Student: Which surface of the target does this nanobody cover?

Tutor: The target is a bacterial gamma-butyrobetaine hydroxylase-like N-terminal domain-containing protein. The binder covers its N-terminal loop and the following strand, an acidic turn, and a neighbouring hydrophobic patch. All structures and binding outcomes here are computed, not measured.

Student: The target sequence is: MEKHIPVEINHVKAQRLVRITWDDGHVGDYPLEHLRGYCPCALCQGHDAALGTKFISVPGVGLQTIAPVGNYAVEFHWQDGHSTGIYSYDYLRSLCPCAACVSEQESE

The starting binder is: QVQLQESGGGLVQAGGSLRLSCAASERIDRFNAMGWYRQAPGKEREFVATITNDGKTHYADSVKGRFTISRDNAKNTVYLQMNSLKPEDTAVYYCAAHLWRGRYFESYWGQGTQVTVSS

Predicted complex (target, then binder):
């Protein structure tokens, strides 16, 4: 389980995604609905303490800002007022929707 | 505002070695990561190597085993030791620093140092 951290985090407004460049050179493009849908907070995942795979569709969601949480995570402040999810860098890396990352997860 | 100053570039024969240095105007133990990137003429800037605050390193496949990134926190300096240089390593090498500054995730870049590897 190799630890990675972001070296760039950009909200690419025109494409409605967050682009994360990682410390190994990997680039992940995360659509806003993807990030919002996999929000790890208790309200989105229910009262279960375990991180689930529950996806919640919020079409057309907008992003206000991205803020750090310590040195290990970020939170997203959504235009619908939601901001309670803490996305660890490990979690964000696991959510990367690029073909290489999806293919690797399917092989395991 | 972080200022980065690269040095150590130059002309070297294939098979040779160079050591690049990047001095920062702030303490580097407060950066999330520092790294080296390069850009050859007519090409996009590409990732070369990174070192994180906790000392983890990553390398592009094209340089693994030949390049080593390291740091000296006391001197606020990051190094790139480049061994077994090839003509395809010819590029302008940029030092970068990455950190959260308040609510902004920022990247700071040096001016670049030219590395030219002759065949």
């Amino acid at each position: 389980m190799e630890k990675h951290i972001p070296v760039e985090i950009n909200h690419v407004k025109a494409q409605r995604l967050v682009r994360i460049t990682w410390d190994d050179g990997h680039v992940g493009d995360y659509p806003l609905e993807h990030l919002r849908g996999y929000c790890p907070c208790a309200l989105c995942q229910g009262h279960d303490a375990a991180l689930g795979t529950k996806f919640i569709s919020v079409p057309g969601v907008g992003l206000q800002t991205i803020a750090p949480v310590g040195n290990y995570a970020v939170e997203f402040h959504w235009q619908d007022g939601h901001s309670t999810g803490i996305y660890s860098y490990d979690y964000l890396r696991s959510l990367c929707p690029c073909a290489a990352c999806v293919s690797e997860q399917e092989s395991e | 505002q972080v200022q980065l100053q690269e040095s150590g570039g130059g002309l070297v024969q294939a098979g040779g070695s160079l050591r690049l240095s990047c001095a920062a105007s702030e303490r580097i133990d407060r950066f999330n990561a520092m790294g080296w990137y390069r850009q050859a003429p007519g090409k996009e800037r590409e990732f070369v190597a990174t070192i994180t605050n906790d000392g983890k390193t990553h390398y592009a496949d094209s340089v693994k085993g030949r390049f080593t990134i390291s740091r000296d926190n006391a001197k606020n300096t990051v190094y790139l030791q480049m061994n077994s240089l090839k003509p395809e390593d010819t590029a302008v090498y940029y030092c970068a620093a990455h950190l959260w500054r308040g609510r902004y995730f920022e990247s700071y870049w040096g001016q670049g140092t030219q590395v030219t590897v002759s065949s």

Numbering runs sequentially along each chain, not by an antibody scheme. Would you expect mutating the binder's Trp100 to Glu to help it engage the target?

Tutor: No, it is predicted to hinder engagement severely. Trp100, in CDR3, rests against the target's Ile9, Ala67, Pro68 and Val74 and hydrogen bonds to its Tyr89. With Glu, no reliable binding pose emerges. A small, charged side chain is probably a poor cover for that hydrophobic patch.

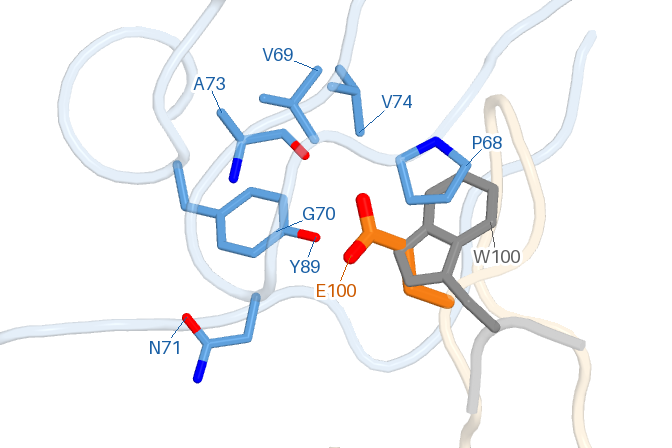
Trp100 to Glu overlaid on the earlier pose, with the old side chain gray, the new one orange, and target residues including Pro68, Val74 and Tyr89 blue. Throughout, dashed lines are the polar contacts of just the one model drawn; only those that persist from model to model count as bonds in the text.

Student: Assume His58 to Tyr is introduced. Is binding predicted to drop?

Tutor: Yes, it is predicted to drop sharply. This CDR2 histidine hydrogen bonds to the target's Glu2 and nestles against its His4, Asp23 and Asp24. The mutant cannot be placed with confidence, perhaps because the longer tyrosine cannot reproduce that polar fit.

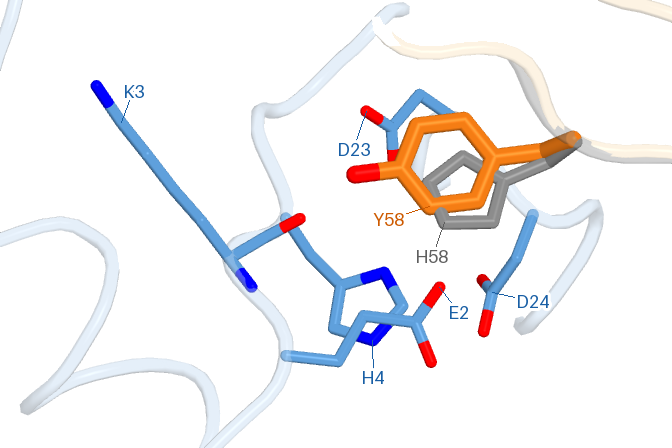
His58 to Tyr on the earlier pose, beside target Glu2, His4, Asp23 and Asp24.

Student: Is the mutant with Lys56 to Trp and Tyr104 to Glu worse at binding than the incumbent, our best design so far?

Tutor: No, it is predicted to be better, and it becomes the incumbent. In CDR2, Trp56 keeps lysine's packing and backbone hydrogen bond with target Lys3 and also reaches target Glu2. Binder His58 gains contacts with both residues. Position 104, in CDR3, has no lasting contact before or after. That points toward the broad tryptophan ring, although the paired mutations cannot be credited separately.

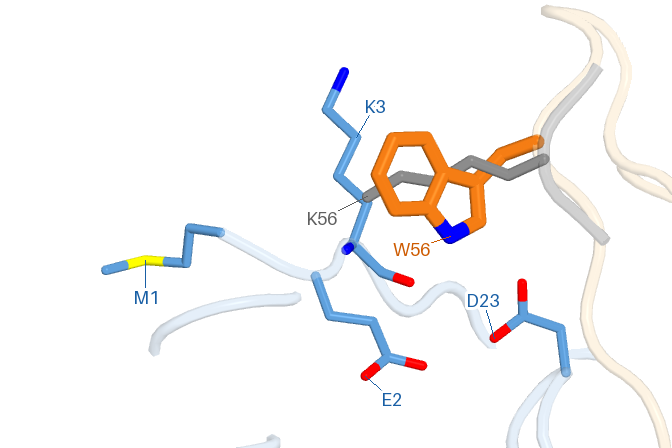
Lys56 to Trp, with target Met1, Glu2, Lys3 and Asp23.

Student: Would you expect His58 to Arg with Arg103 to Ser to help?

Tutor: No, predicted engagement is far poorer, with no dependable pose. The incumbent's His58 hydrogen bonds to the target's Glu2, Asp23 and Lys3 backbone, whereas Arg103 in CDR3 only grazes target Thr65, Ile66 and Pro68. Arginine at 58 might seem suited to acidic neighbours, but it may be too long to make the same bonds.

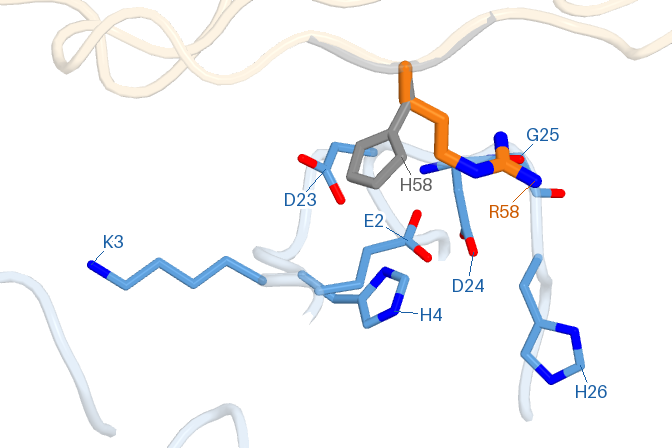
His58 to Arg on the earlier pose, near target Glu2, Asp23 and Asp24.

Student: Suppose we introduce Thr50 to Val and Asp54 to Gly. Is binding predicted to drop?

Tutor: Yes, a steep drop is predicted. In CDR2, Thr50 hydrogen bonds to the backbone of target Asp23, and Asp54 forms a salt bridge with target Lys3. Valine has threonine's shape without its hydroxyl, and glycine has no charge to offer. Either loss could explain why no convincing complex appears.

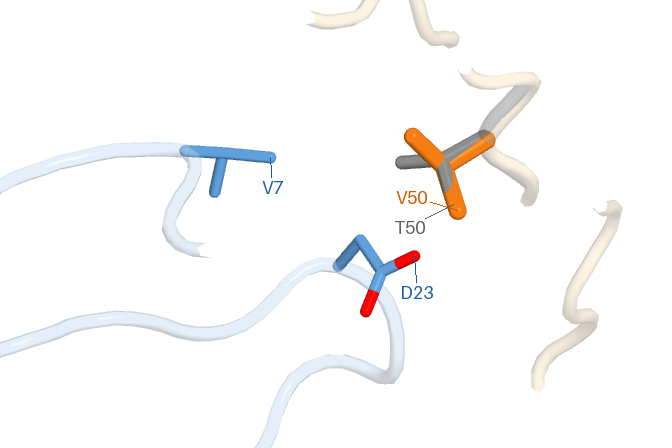
Thr50 to Val on the earlier pose, with target Val7 and Asp23.

Student: Is the mutant with His58 to Tyr and His98 to Phe worse than the incumbent?

Tutor: Yes, it is predicted to be much worse, and its placement is uncertain. His98 in CDR3 lies against target Val7 and hydrogen bonds to its backbone, which a phenylalanine ring cannot do. Since Tyr58 is already damaging alone, the cost of Phe98 remains unknown.

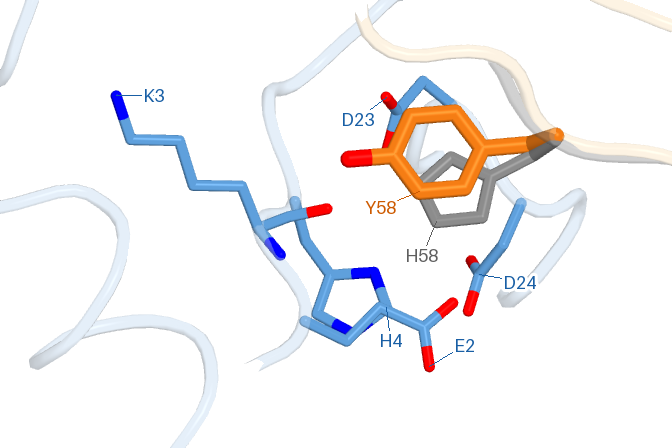
His58 to Tyr on the earlier pose, among target Glu2, Lys3 and Asp23.

Student: Should Arg103 to Ser with Phe105 to Leu help the binder engage?

Tutor: Yes, it is predicted to help, and both mutations join the incumbent. In CDR3, Leu105 covers the same target stretch as phenylalanine: Pro6, Val7, Glu8 and Ile9. Ser103, like arginine, only brushes the area around target Ile66 and Pro68. Smaller side chains may settle more easily here, but the contacts do not explain the gain. The result also suggests that Arg58 is the problem in the earlier mutant containing Ser103.

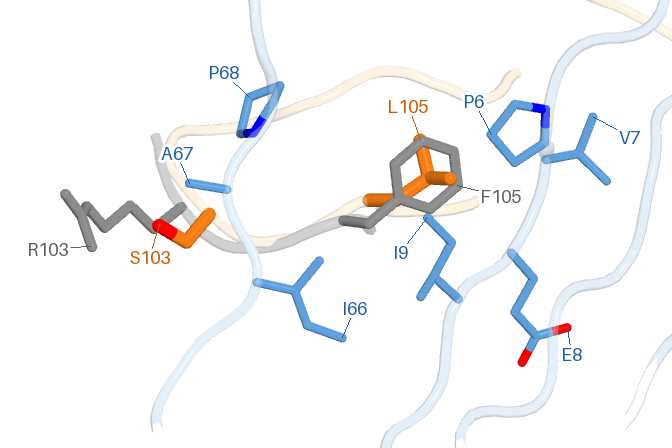
Phe105 to Leu and Arg103 to Ser, with target Pro6 through Ile9 and Ile66 through Pro68.

Student: Assume Gly102 to Arg is introduced. Does predicted binding fall?

Tutor: Yes, it is predicted to fall a long way. Gly102 in CDR3 just skims target Pro68, and the mutant has no trustworthy pose. There may be too little room for arginine, or the loop may need glycine's backbone flexibility.

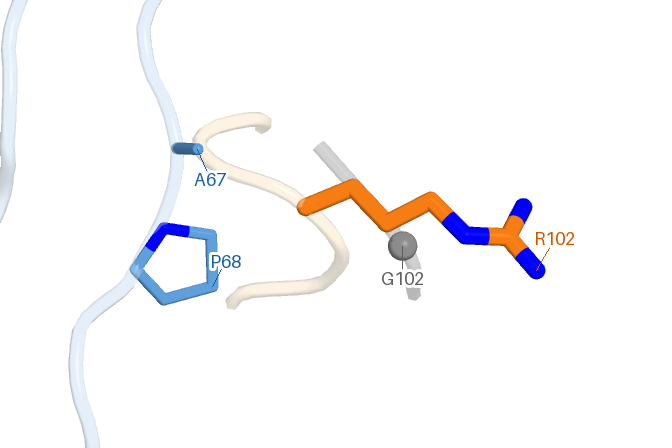
Gly102 to Arg on the earlier pose, beside target Ala67 and Pro68.

Student: Is the mutant with Thr52 to Arg and His58 to Tyr a worse binder than the incumbent?

Tutor: Yes, far worse in the prediction. Thr52 in CDR2 normally touches target Ile5, but this mutant docks differently. Arg52 forms a salt bridge with target Glu33 while pressing against the like-charged target Arg16, and Tyr58 meets target His34 and Phe55. These new contacts apparently do not make up for the original site.

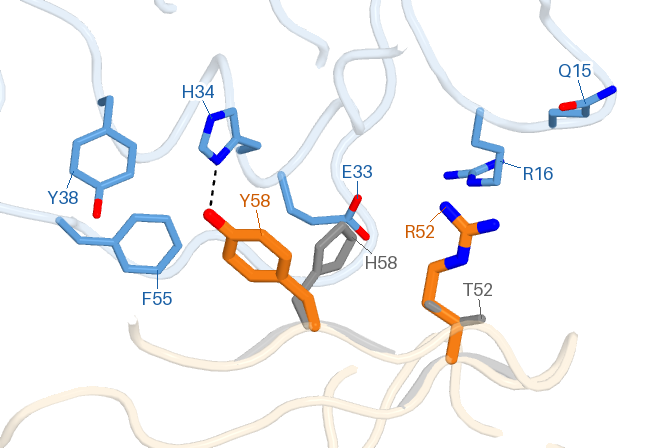
Thr52 to Arg and His58 to Tyr, with the old binder laid onto the new pose near target Arg16, Glu33, His34 and Phe55.

Student: Would you expect His58 to Tyr with Leu105 to Phe to help?

Tutor: No, it is expected to hinder engagement badly, leaving no clear pose. Phenylalanine at 105 fits along the target strand in earlier designs, so the likelier cause is losing His58 and its hydrogen bonds to the target's Asp23 and Lys3 backbone.

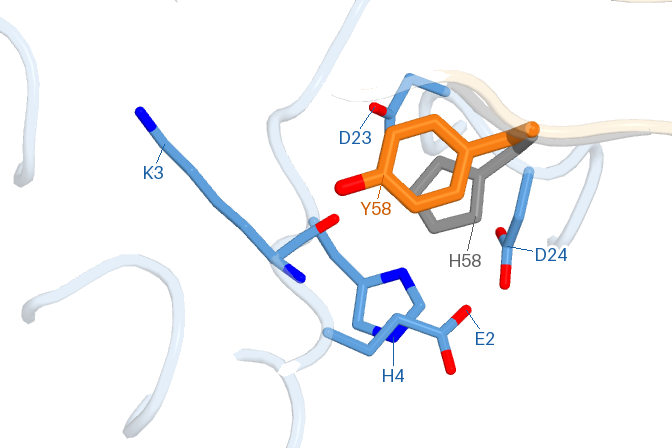
His58 to Tyr on the earlier pose, facing target Lys3, His4, Asp23 and Asp24.

Student: With Trp100 to Met, is binding predicted to drop?

Tutor: Yes, the predicted drop is large, and the binder's position becomes uncertain. Methionine is hydrophobic, yet it lacks the broad ring that covers target Ile9, Pro68 and Val74 and hydrogen bonds to target Tyr89. Taken with the glutamate result, this suggests that the patch needs size and shape as well as greasiness.

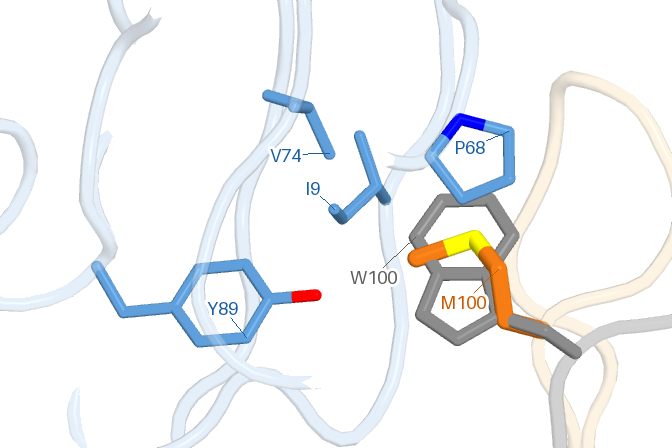
Trp100 to Met, with target Ile9, Pro68, Val74 and Tyr89.

Student: Is the mutant with Trp56 to Gly and His58 to Gln worse than the incumbent?

Tutor: Yes, its modelled binding is much weaker. Gly56 loses the packing against target Glu2 and Lys3, and Gln58 scarcely reaches target Lys3 and Ile5. The binder shifts: framework Phe47 leaves target Asp24 and Gly25, and Thr50 loses its bond to the target backbone. New contacts, including binder Tyr37 against target Asp23, do not appear to compensate.

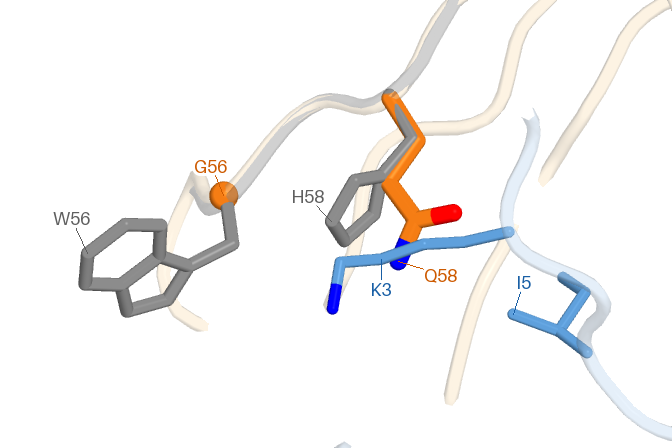
Trp56 to Gly and His58 to Gln, with the old binder laid onto the new pose by target Lys3 and Ile5.

Student: Would Thr50 to Lys with Trp56 to Leu be expected to help?

Tutor: No, computed engagement suffers greatly. Lys50 does not pair with target Asp23, threonine's former partner, and lies against target Ile5 instead. Leu56 makes no stable contact. The pose slides, with CDR3 gaining contacts at target Thr65 and Ile66 while binder Phe47 and Thr52 lose theirs. As in the previous mutant, CDR2 seems to set how the binder sits.

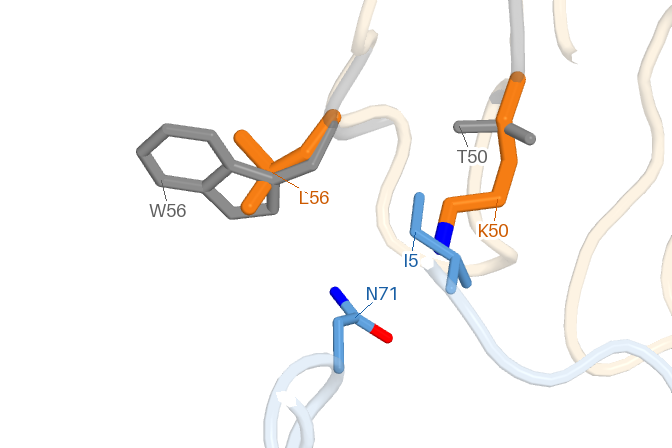
Thr50 to Lys and Trp56 to Leu, with the old binder laid onto the new pose by target Ile5 and Asn71.

Student: Assume Thr52 to Ala is introduced. Is binding predicted to drop?

Tutor: No, it is predicted to rise, making this the incumbent. Alanine still touches target Ile5, and the differences appear in CDR3. Trp100 gains packing against target Ile66 but loses its bond to target Tyr89. Ser103 now hydrogen bonds to the backbone of target Ile66, and Glu104 to target Asn10. The smaller side chain may let the whole binder seat more snugly.

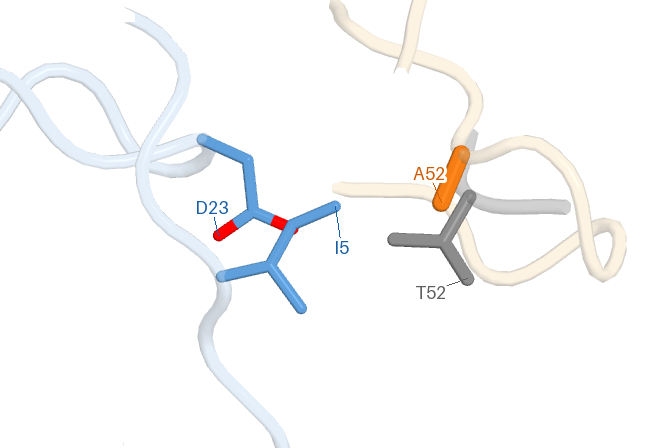
Thr52 to Ala, with target Ile5 and Asp23.

Student: Is the mutant with Glu104 to Ala and Ser107 to Tyr worse than this incumbent?

Tutor: Yes, it is predicted to be far worse, with no settled pose. Both CDR3 residues hydrogen bond to the target strand, Glu104 to its Asn10 and His11 backbone, and Ser107 to its Glu8. Alanine removes a polar group and tyrosine may crowd the strand, so either could be responsible.

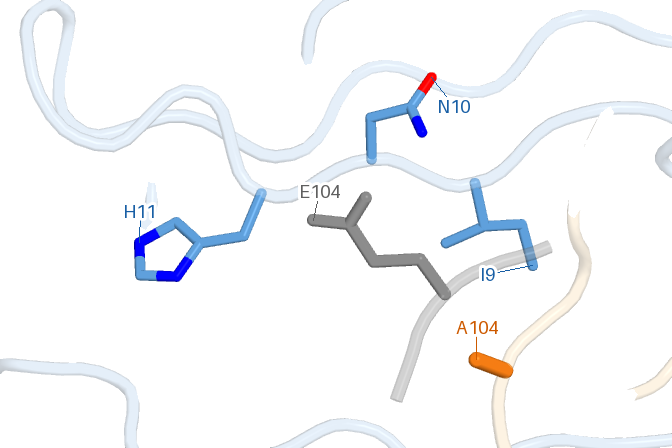
Glu104 to Ala on the earlier pose, beside target Ile9, Asn10 and His11.

Student: Would you expect Asp54 to Ser with Ser103 to Tyr to help?

Tutor: No, it is predicted to hinder engagement strongly, and no credible complex results. Ser54 gives up the charge that pairs with target Lys3, while Tyr103 puts a large ring where serine bonds to the backbone of target Ile66. Both are plausible costs.

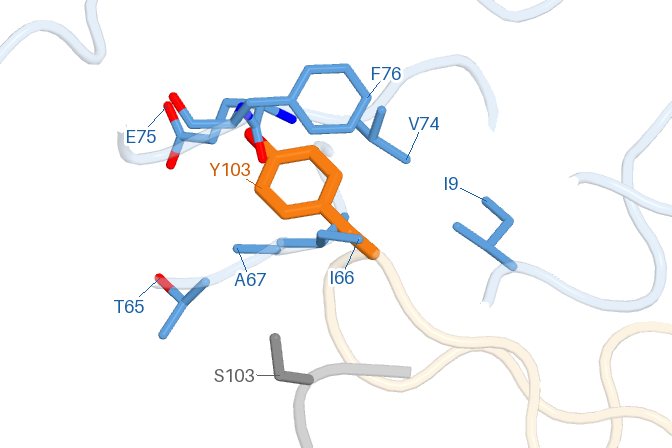
Ser103 to Tyr on the earlier pose, near target Thr65, Ile66 and Ala67.

Student: Suppose we introduce Trp56 to Tyr and Leu105 to Glu. Is a drop predicted?

Tutor: Yes, predicted binding falls steeply, and the pose is unresolved. Tyr56 keeps an aromatic ring for target Lys3, so I suspect Glu105 more, though neither is isolated. Leu105 lies along target Pro6 through Ile9, with a backbone-to-backbone hydrogen bond to Ile9. Glutamate would bring a negative charge onto that largely nonpolar stretch, beside target Glu8.

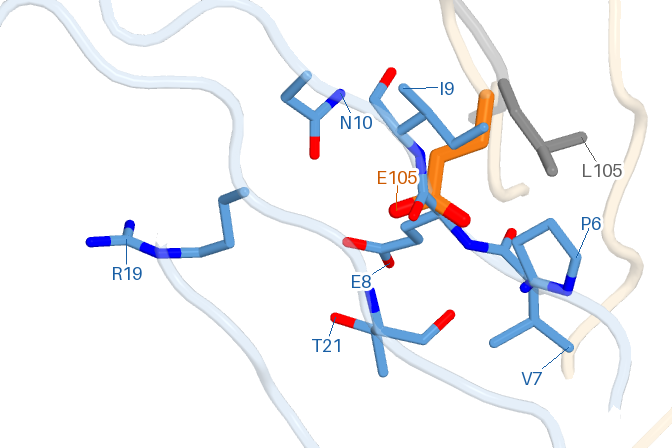
Leu105 to Glu on the earlier pose, with target Pro6 through Asn10.

Student: Is the His58 to Ile mutant worse than the incumbent?

Tutor: Yes, it is expected to bind far less well and cannot be positioned reliably. Isoleucine's side chain can make none of histidine's hydrogen bonds to the target's Glu2, Asp23 and Lys3 backbone. Considering Tyr, Arg and Gln too, the site seems to favor histidine's particular combination of a compact ring and polar nitrogens.

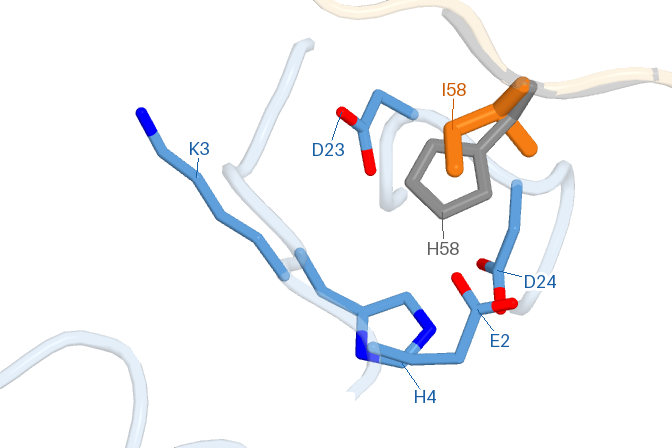
His58 to Ile on the earlier pose, among target Glu2, Lys3, His4 and Asp23.

Student: Should Ser103 to Tyr with Leu105 to Asn help engagement?

Tutor: No, the prediction is much poorer, without a well-defined pose. Asparagine is about leucine's size but polar, so it probably suits target Pro6, Val7 and Ile9 less well. Tyr103 may also disturb the bond to target Ile66, and the two effects cannot be separated.

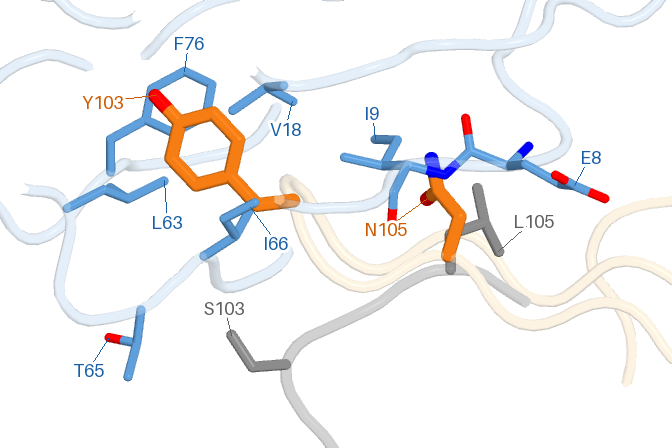
Leu105 to Asn and Ser103 to Tyr on the earlier pose, with target Glu8, Ile9, Thr65 and Ile66.

Student: Which design ranks best overall?

Tutor: The one carrying Thr52 to Ala, Lys56 to Trp, Arg103 to Ser, Tyr104 to Glu and Phe105 to Leu. It is predicted to bind far better than the start, with a confidently modelled interface.

Its sequence is: QVQLQESGGGLVQAGGSLRLSCAASERIDRFNAMGWYRQAPGKEREFVATIANDGWTHYADSVKGRFTISRDNAKNTVYLQMNSLKPEDTAVYYCAAHLWRGSELESYWGQGTQVTVSS

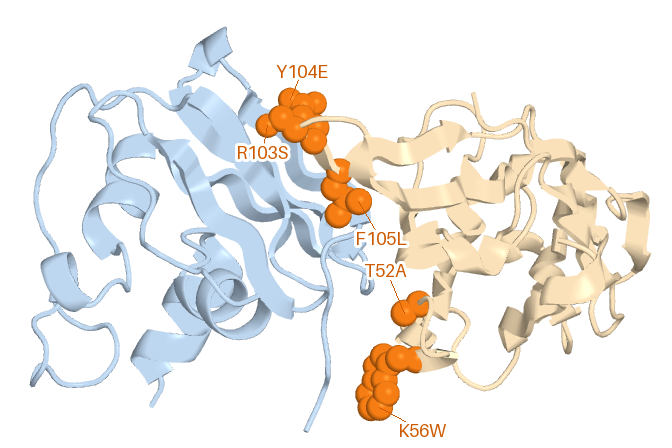
The whole final complex, with the target pale blue, the binder pale orange, and side chains that differ from the start as orange spheres.

Student: So what does this target want from a binder?

Tutor: The predictions most clearly favor His58, bridging the target's N-terminal loop and acidic turn, and Trp100, covering its hydrophobic patch. Around the histidine, the favored binder has a hydroxyl at 50, a small alanine at 52, an acid at 54 and tryptophan at 56, with Phe47 against the turn. Along the target strand, it offers nonpolar Leu105 and hydrogen bonds from His98, Glu104 and Ser107, while Gly102 and Ser103 stay small. Many of these preferences rest on paired mutations or contacts alone, so they are less certain.

The predictions argue against replacing His58 or Trp100, even with plausible substitutes, and against arginine at 102. More tentatively, they discourage a polar or charged side chain at 105, bulk at 52, 103 or 107, and removing the polar contacts at 50 and 54.